User: The target is ribosomal protein eS6 from a Candidatus Diapherotrites archaeon. This site mixes greasy side chains, exposed backbone and positive charges, so how does a helical binder cover the first while satisfying the rest?

The target sequence is: MNIIVSDPKTRKAHVKAVDTMPYQGMKLGQEVDLSEIGLDGYKGIITGGSDKTGTPMRVNFPGTGRKKLLIYPGVGFRDGEKGERKKRPLRGNVIANDIHQLNIKVTHAGSKSLDELLPAQPKEKKESKK

The starting 82-residue minibinder is: GMPAYMKREAQEYKAMITSKEDEIMLLVLENYVDSLAKMYKIDGLSEEKKEVMALYMLKAKNQGASEEELIRIFLDAYRAFQ

Predicted complex (target, then binder):
């Protein structure tokens, strides 16, 4: 499970790997304290996420559930209803344990930089096993 | 490319954003544009185009637009960019 921390001041994104998704019960648009993920003094806005199947979180659907919407398949639709609308799954806007990717945008920086707190994995996975 | 009227309208609306809530929702909608582009297998959206899409969506959301309407706005804007 990954948390993508984006900093608009540095224009960089940093990845924090986690075993359990934090901020459960919170929703898109909430400002949260990033000390829980080791970023003391940082605050950020939860801007998005996806569940374990890659299904994105919805803006206007409260809760943790999934719902299929009947929406147009793409850019070729015309005015009025056409028969090519498809049910597409979208996931609610509240964080739960099924969320495997979370996007957070920094709104308040701490004293240490994200490069220092979330280095670009200087200990790469050098496992010889595959 | 992007029609000039869409860029102008989005810039005018962006200048009207003064609340913290609207600033936050714009960040959420910019991320949502990325998610929608992935779902519809659309590439080639510049950051300017994504911001314009998000601003149209924010305006509609503040007027009570449904999720389906926000997705329709995304698709309509993409068509207009072609």
């Amino acid at each position: 499970m990954n948390i993508i921390v984006s900093d608009p001041k540095t224009r960089k994104a940093h990845v924090k790997a986690v075993d359990t998704m934090p901020y459960q019960g919170m929703k898109l648009g909430q400002e949260v304290d990033l000390s829980e993920i080791g970023l003391d003094g940082y605050k950020g806005i939860i801007t998005g996420g996806s569940d374990k199947t890659g299904t994105p979180m919805r803006v206007n659907f409260p809760g943790t559930g999934r719902k299929k919407l009947l929406i147009y398949p793409g850019v070729g639709f015309r005015d009025g209803e056409k028969g090519e609308r498809k049910k597409r799954p979208l996931r609610g806007n509240v964080i739960a344990n099924d969320i495997h990717q979370l996007n957070i945008k920094v709104t308040h920086a701490g004293s240490k930089s994200l490069d220092e707190l979330l280095p670009a994995q200087p200990k790469e996975k050098k496992e010889s096993k595959k | 490319g992007m029609p000039a009227y869409m860029k102008r309208e989005a810039q005018e609306y962006k200048a009207m954003i003064t609340s913290k809530e609207d600033e936050i929702m714009l960040l959420v909608l910019e991320n949502y544009v990325d998610s929608l582009a992935k779902m519809y297998k659309i590439d080639g959206l510049s950051e300017e185009k994504k911001e314009v899409m998000a601003l149209y969506m924010l305006k509609a959301k503040n007027q009570g637009a449904s999720e389906e309407e926000l997705i329709r706005i995304f698709l309509d804007a993409y068509r207009a960019f072609q």

Expert: Mainly through its second and fourth helices. All structures and binding effects here are computed, not measured. Each variant is built on and compared with the reference, the best design so far.

User: Binder N31 rests on target T47 and N103, and binder L75 on target G74. What's the verdict on N31A with L75M?

Expert: Unfavourable, with weaker predicted binding, so the starting design remains the reference. The variant has no reliable placement on the target. Alanine may leave the polar patch uncovered, or flexible methionine may fit less well than leucine.

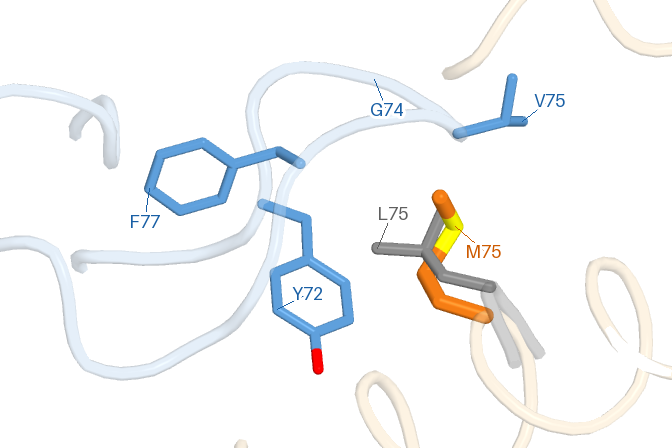
L75M near target G74 and V75, with the old side chain gray, the new one orange and target residues blue. Here and below, any dashes link polar atoms that lie close in one sampled model; the text counts only contacts that most of the models share.

User: Binder Y40 hydrogen-bonds to the target's Y72 backbone and touches P73, G74 and R88. How would Y40L, together with L75D beside target G74, change the interaction?

Expert: It likely wouldn't change it, and the reference stays. L40 lies against target I71 and R88, while D75 contacts target Y72 and hydrogen-bonds to its backbone. That bond may make up for the one tyrosine supplied.

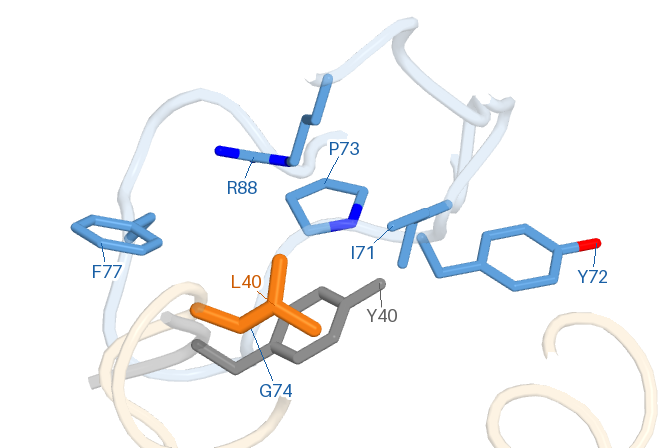
Y40L beside target I71, Y72 and R88.

User: Binder K61, in helix 3, touches target V59 and hydrogen-bonds to N60, which also bonds to the backbone of binder loop residue A65. Does K61N with A65G weaken the interaction?

Expert: No, it is predicted to tighten, making this the reference. N61 keeps the bond to target N60, while G65 has no lasting contact. Binder M25 and V28 now reach target V59, and binder I42 reaches V75. Shortening the lysine may let helix 2 settle around V59, though neither mutation is tested alone.

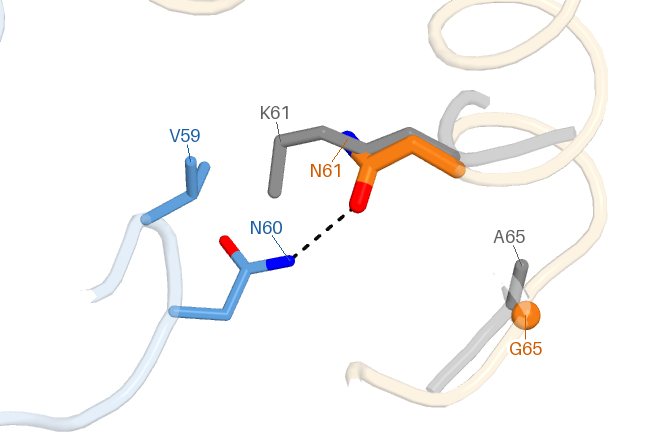
K61N and A65G near target V59 and N60.

User: Consider M39D, where the helix 2 methionine only grazes target P56, I71, R88 and L90. Does it raise, lower or preserve binding?

Expert: It lowers predicted binding sharply and is dropped. No dependable complex emerges. Despite the nearby arginine, these surroundings are mostly nonpolar, so burying a carboxylate here is probably costly.

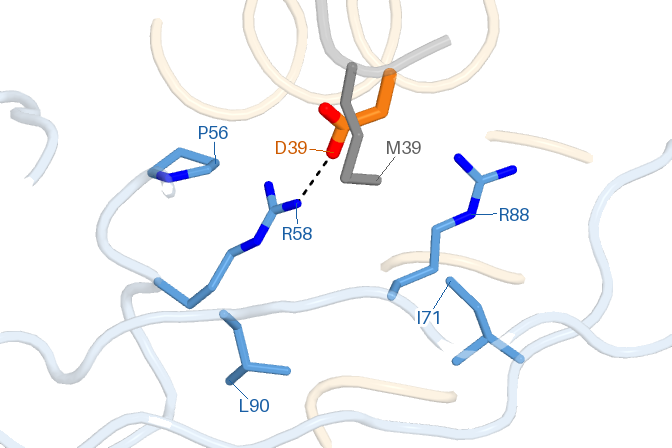
M39D among target P56, I71, R88 and L90.

User: Binder loop residue I42 touches target V75. Binder E67, in helix 4, lies against target R58 and L69 and hydrogen-bonds to the N60 backbone. What's the verdict on I42M with E67L?

Expert: Very unfavourable in the prediction, so the reference holds. The binder's position becomes uncertain. Leucine cannot hydrogen-bond or complement the arginine's charge, though I42M may contribute too.

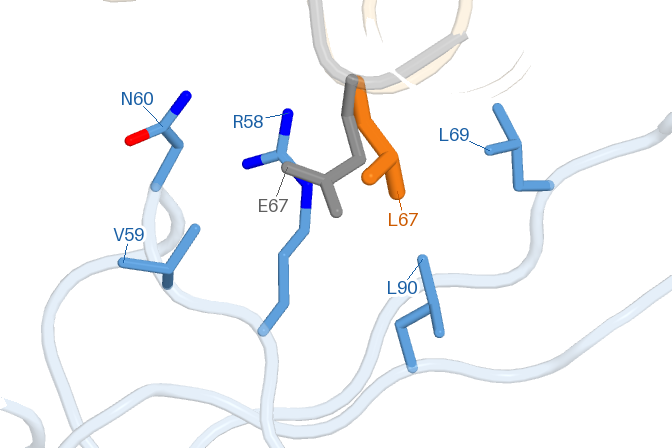
E67L near target R58, N60 and L69.

User: Binder V28 touches target L28 and V59. How would V28L change the interaction if E67, beside target R58, also becomes tyrosine?

Expert: It is expected to weaken it greatly, and neither mutation is kept. With no trustworthy structure to inspect, I can only suggest that the larger side chains crowd the interface or that the acid is missed.

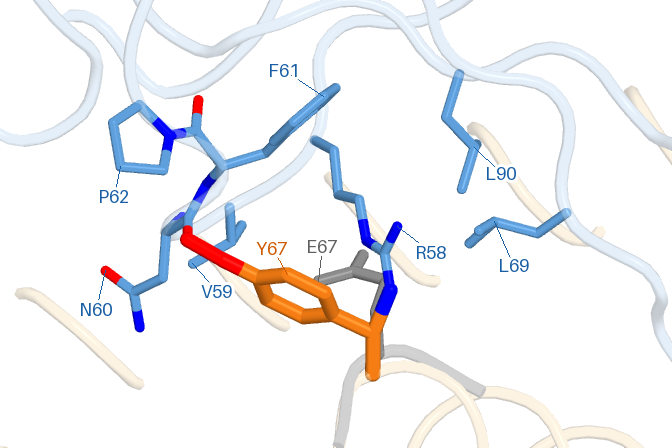
E67Y near target R58, N60 and L69.

User: Binder K38 has no stable target contact, while binder R72 forms a salt bridge with target D79. Does K38A with R72K weaken the interaction?

Expert: No, the modelled interaction tightens, and this becomes the reference. Neither new residue holds on to the target, and the salt bridge is gone, so the contacts don't explain the gain.

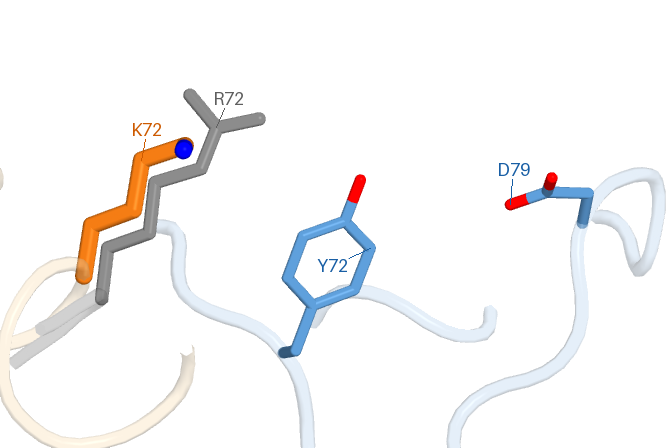
R72K near target Y72 and D79.

User: Consider V28A with I42L, changing the residues that touch target L28 and V59, and V75, respectively. Is binding raised, lowered or preserved?

Expert: Predicted binding falls steeply, so both are discarded. The model finds no convincing arrangement. Alanine may cover too little of target V59, or leucine's different branching may suit V75 poorly.

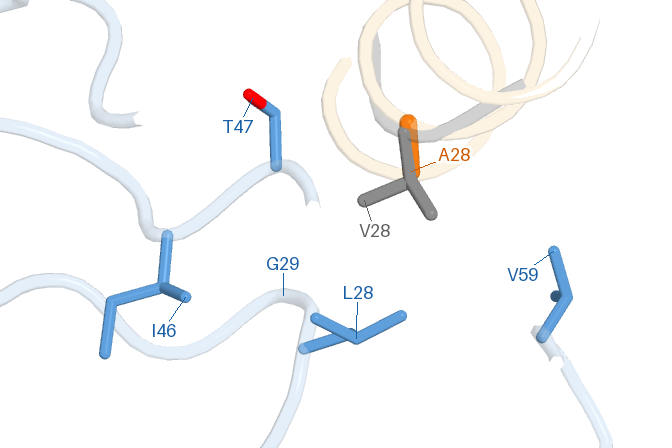
V28A, overlaid on the reference pose, near target L28, T47 and V59.

User: Binder L70, in helix 4, just brushes target N60. What's the verdict on L70Q?

Expert: Favourable: predicted binding improves, giving a new reference. Q70 only skims target R58, but binder E67 now forms a salt bridge with that arginine. Binder Y32 shifts from target V59 to R58, and binder S35 meets P56, while some other helix 2 packing is lost. A polar neighbour may help R58 settle beside the acid.

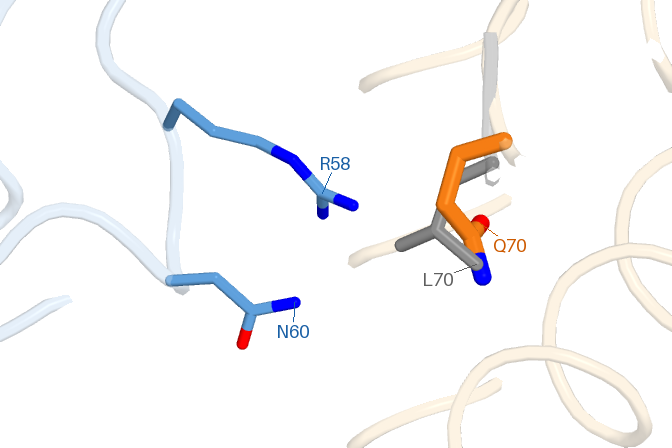
L70Q near target R58 and N60.

User: Binder K49, in helix 3, makes no persistent target contact. E67 pairs with target R58 and touches F61, L69 and L90. How would K49E with E67D change the interaction?

Expert: It likely wouldn't change it, so the reference stands. E49 remains out of contact. D67 loses target F61 but keeps L69 and L90, and forms salt bridges with both R58 and the target's K67. The shorter acid seems able to do the same job.

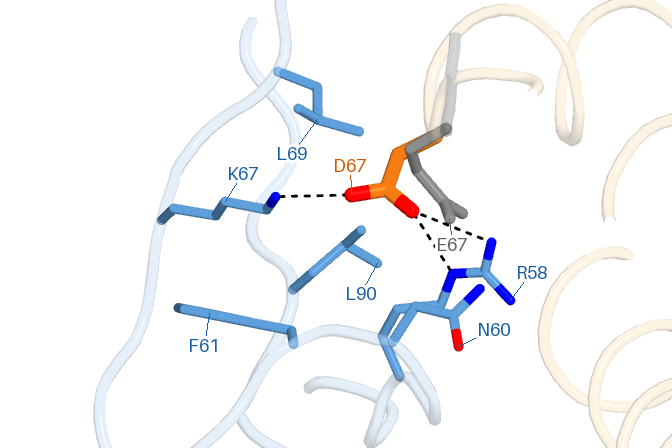
E67D among target R58, K67, L69 and L90.

User: Binder Y32 leans on target R58, while binder Y40 bonds to the Y72 backbone and covers P73 and G74. Does Y32Q with Y40E weaken the interaction?

Expert: Yes, severely by prediction, and the pair is rejected. No well-defined complex forms in the model. Leucine was tolerated at 40 alongside L75D, so the trouble may be a charge replacing nonpolar bulk there, or the loss of the ring at 32.

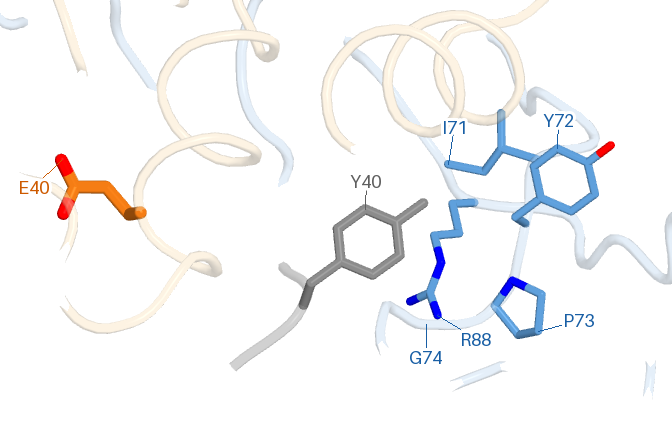
Y40E, overlaid on the reference pose, near target Y72, P73, G74 and R88.

User: Consider E67I alone, replacing the partner of target R58 that also touches F61, L69 and L90. Does it raise, lower or preserve binding?

Expert: It lowers computed binding drastically, and E67 stays. The binder has no secure placement. This single mutation shows that the position matters in itself. Isoleucine could suit the nearby leucines, but probably leaves R58 without a countercharge.

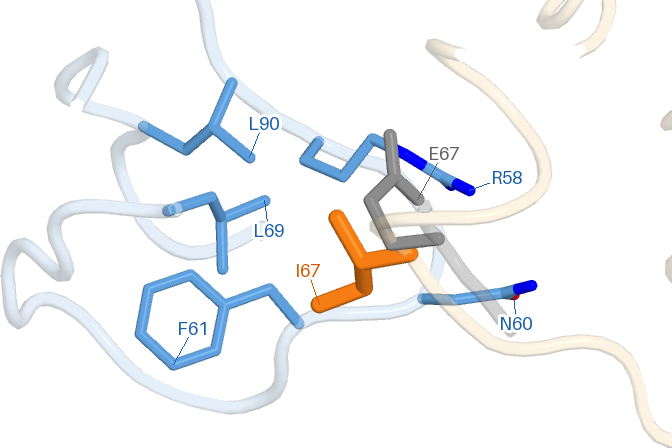
E67I near target R58, L69 and L90.

User: Binder K20, in helix 2, has no regular target contact. What's the verdict on K20Y with E67Q, again at the salt bridge to target R58?

Expert: Strongly unfavourable, with much weaker predicted binding and no change of reference. The docking is unresolved. Glutamine keeps glutamate's shape but not its charge, which points to the charge as important, although K20Y could share the blame.

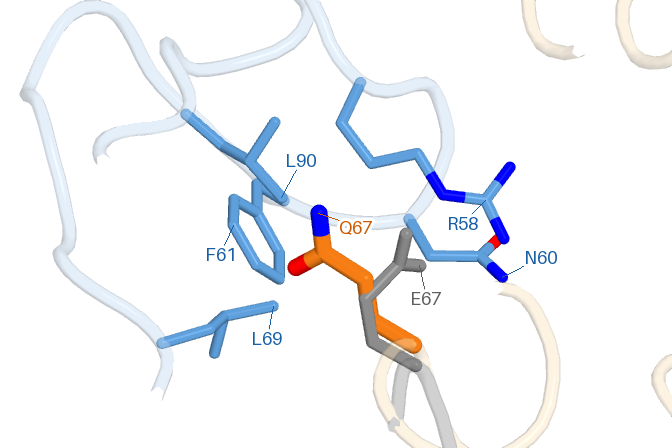
E67Q, overlaid on the reference pose, near target R58 and N60.

User: Binder M25 touches target V59, and binder L75 now touches target V75. How would M25I with L75M change the interaction?

Expert: It is predicted to weaken it greatly, so neither carries forward. There is no credible pose. Branched isoleucine may not reach V59 as methionine does. L75M has also appeared in an earlier losing pair, making it suspect without isolating it.

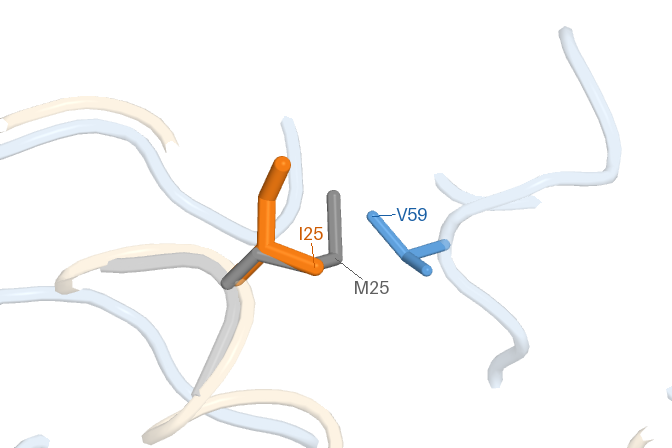
M25I, overlaid on the reference pose, near target V59.

User: Binder V28 sits on target V59, and binder L75 on target V75. Does V28P with L75F weaken the interaction?

Expert: Yes, the modelled interaction is far weaker, and the reference is retained. The binding geometry is uncertain. Proline likely disturbs helix 2 by removing a backbone hydrogen bond, and phenylalanine may be too bulky at 75.

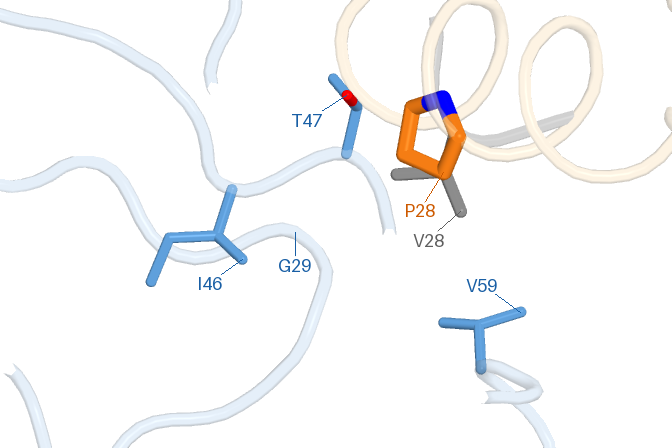
V28P, overlaid on the reference pose, near target T47 and V59.

User: Consider L27I with Y78T, where binder L27 lies along target K105 and binder Y78 covers V75. Is binding raised, lowered or preserved?

Expert: Greatly lowered in the prediction, so both are left behind. No reliable contacts can be read. Threonine offers much less surface than tyrosine, and both replacements branch close to the backbone, which helices tend to dislike.

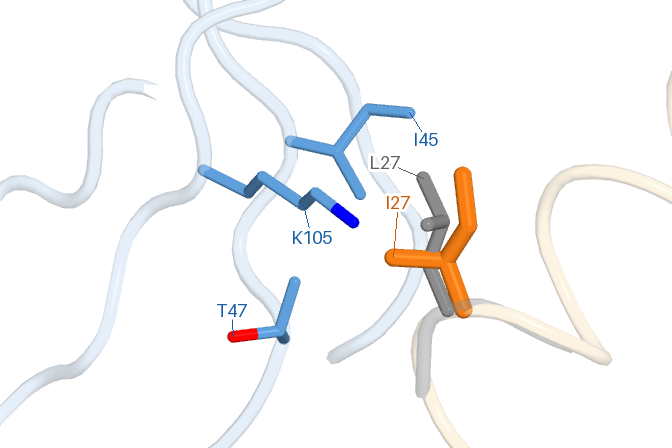
L27I near target I45, T47 and K105.

User: Binder G65 has no consistent target contact, and E67 still pairs with target R58. What's the verdict on G65A with E67D?

Expert: Favourable: predicted binding improves, and this is the new reference. D67 bridges target R58 and K67 while touching L69 and L90. Binder E68 gains target L69 and I71, and binder M39 gains P56. The restored A65 makes no steady contact but may stiffen the loop. Since E67D was neutral alongside K49E, the acid swap can't take sole credit.

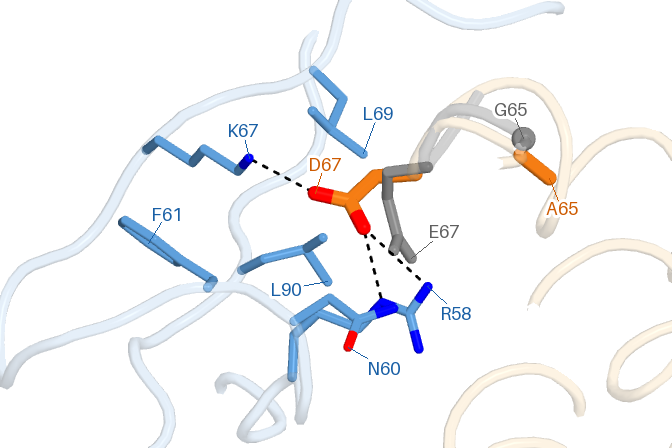
E67D and G65A, with target R58, K67, L69 and L90.

User: Binder S35 touches target P56, and D67 pairs with target R58 and K67. How would S35Y with D67I change the interaction?

Expert: It is expected to weaken it substantially, so the reference stays. Y35 touches target S50 and P56 and hydrogen-bonds to N103. I67 lies against target R58, N60, L69 and L90, but both salt bridges vanish. The added contacts apparently cannot replace that charge pairing, though the tyrosine's own effect is unknown.

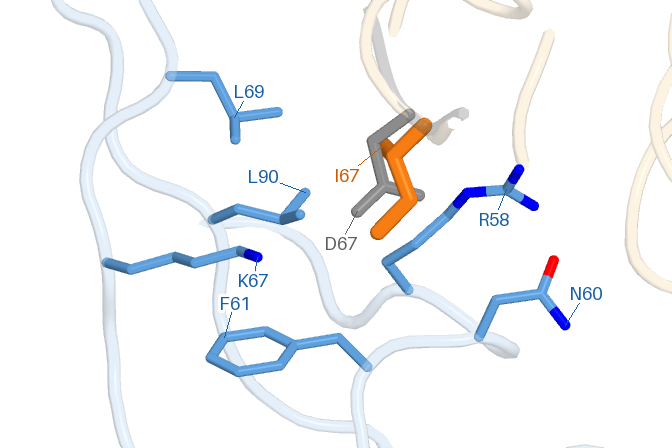
D67I among target R58, K67, L69 and L90.

User: Which design comes out best overall?

Expert: The one carrying K38A, K61N, E67D, L70Q and R72K, with alanine back at 65. Its predicted binding is far better than the starting design's, and its interface is modelled with confidence.

Its sequence is: GMPAYMKREAQEYKAMITSKEDEIMLLVLENYVDSLAAMYKIDGLSEEKKEVMALYMLKANNQGASDEEQIKIFLDAYRAFQ

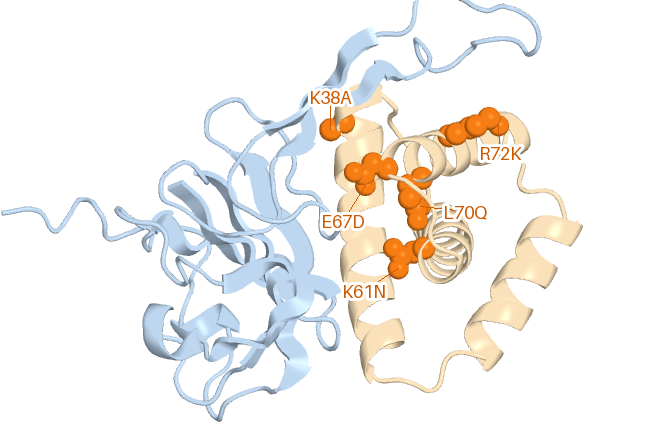
The final complex, with the target pale blue, the binder pale orange and side chains that differ from the start as orange spheres.

User: So what does this target want from a binder?

Expert: The predictions most clearly favour an acid at binder position 67, facing target R58 and, as aspartate, target K67 too. Every variant with an uncharged residue there fares far worse. Nearby, they favour glutamine over leucine at 70, and the best design has asparagine at 61 bonding to target N60.

Nonpolar packing carries much of the rest. Binder M25 and V28 cover target V59, I24 meets G29 and I45, L27 lies along K105, and M39 sits between P56 and R88. Binder Y40, I42, L75 and Y78 surround target V75, while binder E68 and I71 meet target I71. Binder N31 rests on the polar T47 and N103, and Y32 on R58.

The predictions argue against losing the charge at 67 or putting aspartate at 39. They also discourage proline in helix 2 and reshaping the side chains around target V59 and V75, although that evidence comes from paired mutations, and Y40L with L75D shows some room for compensation.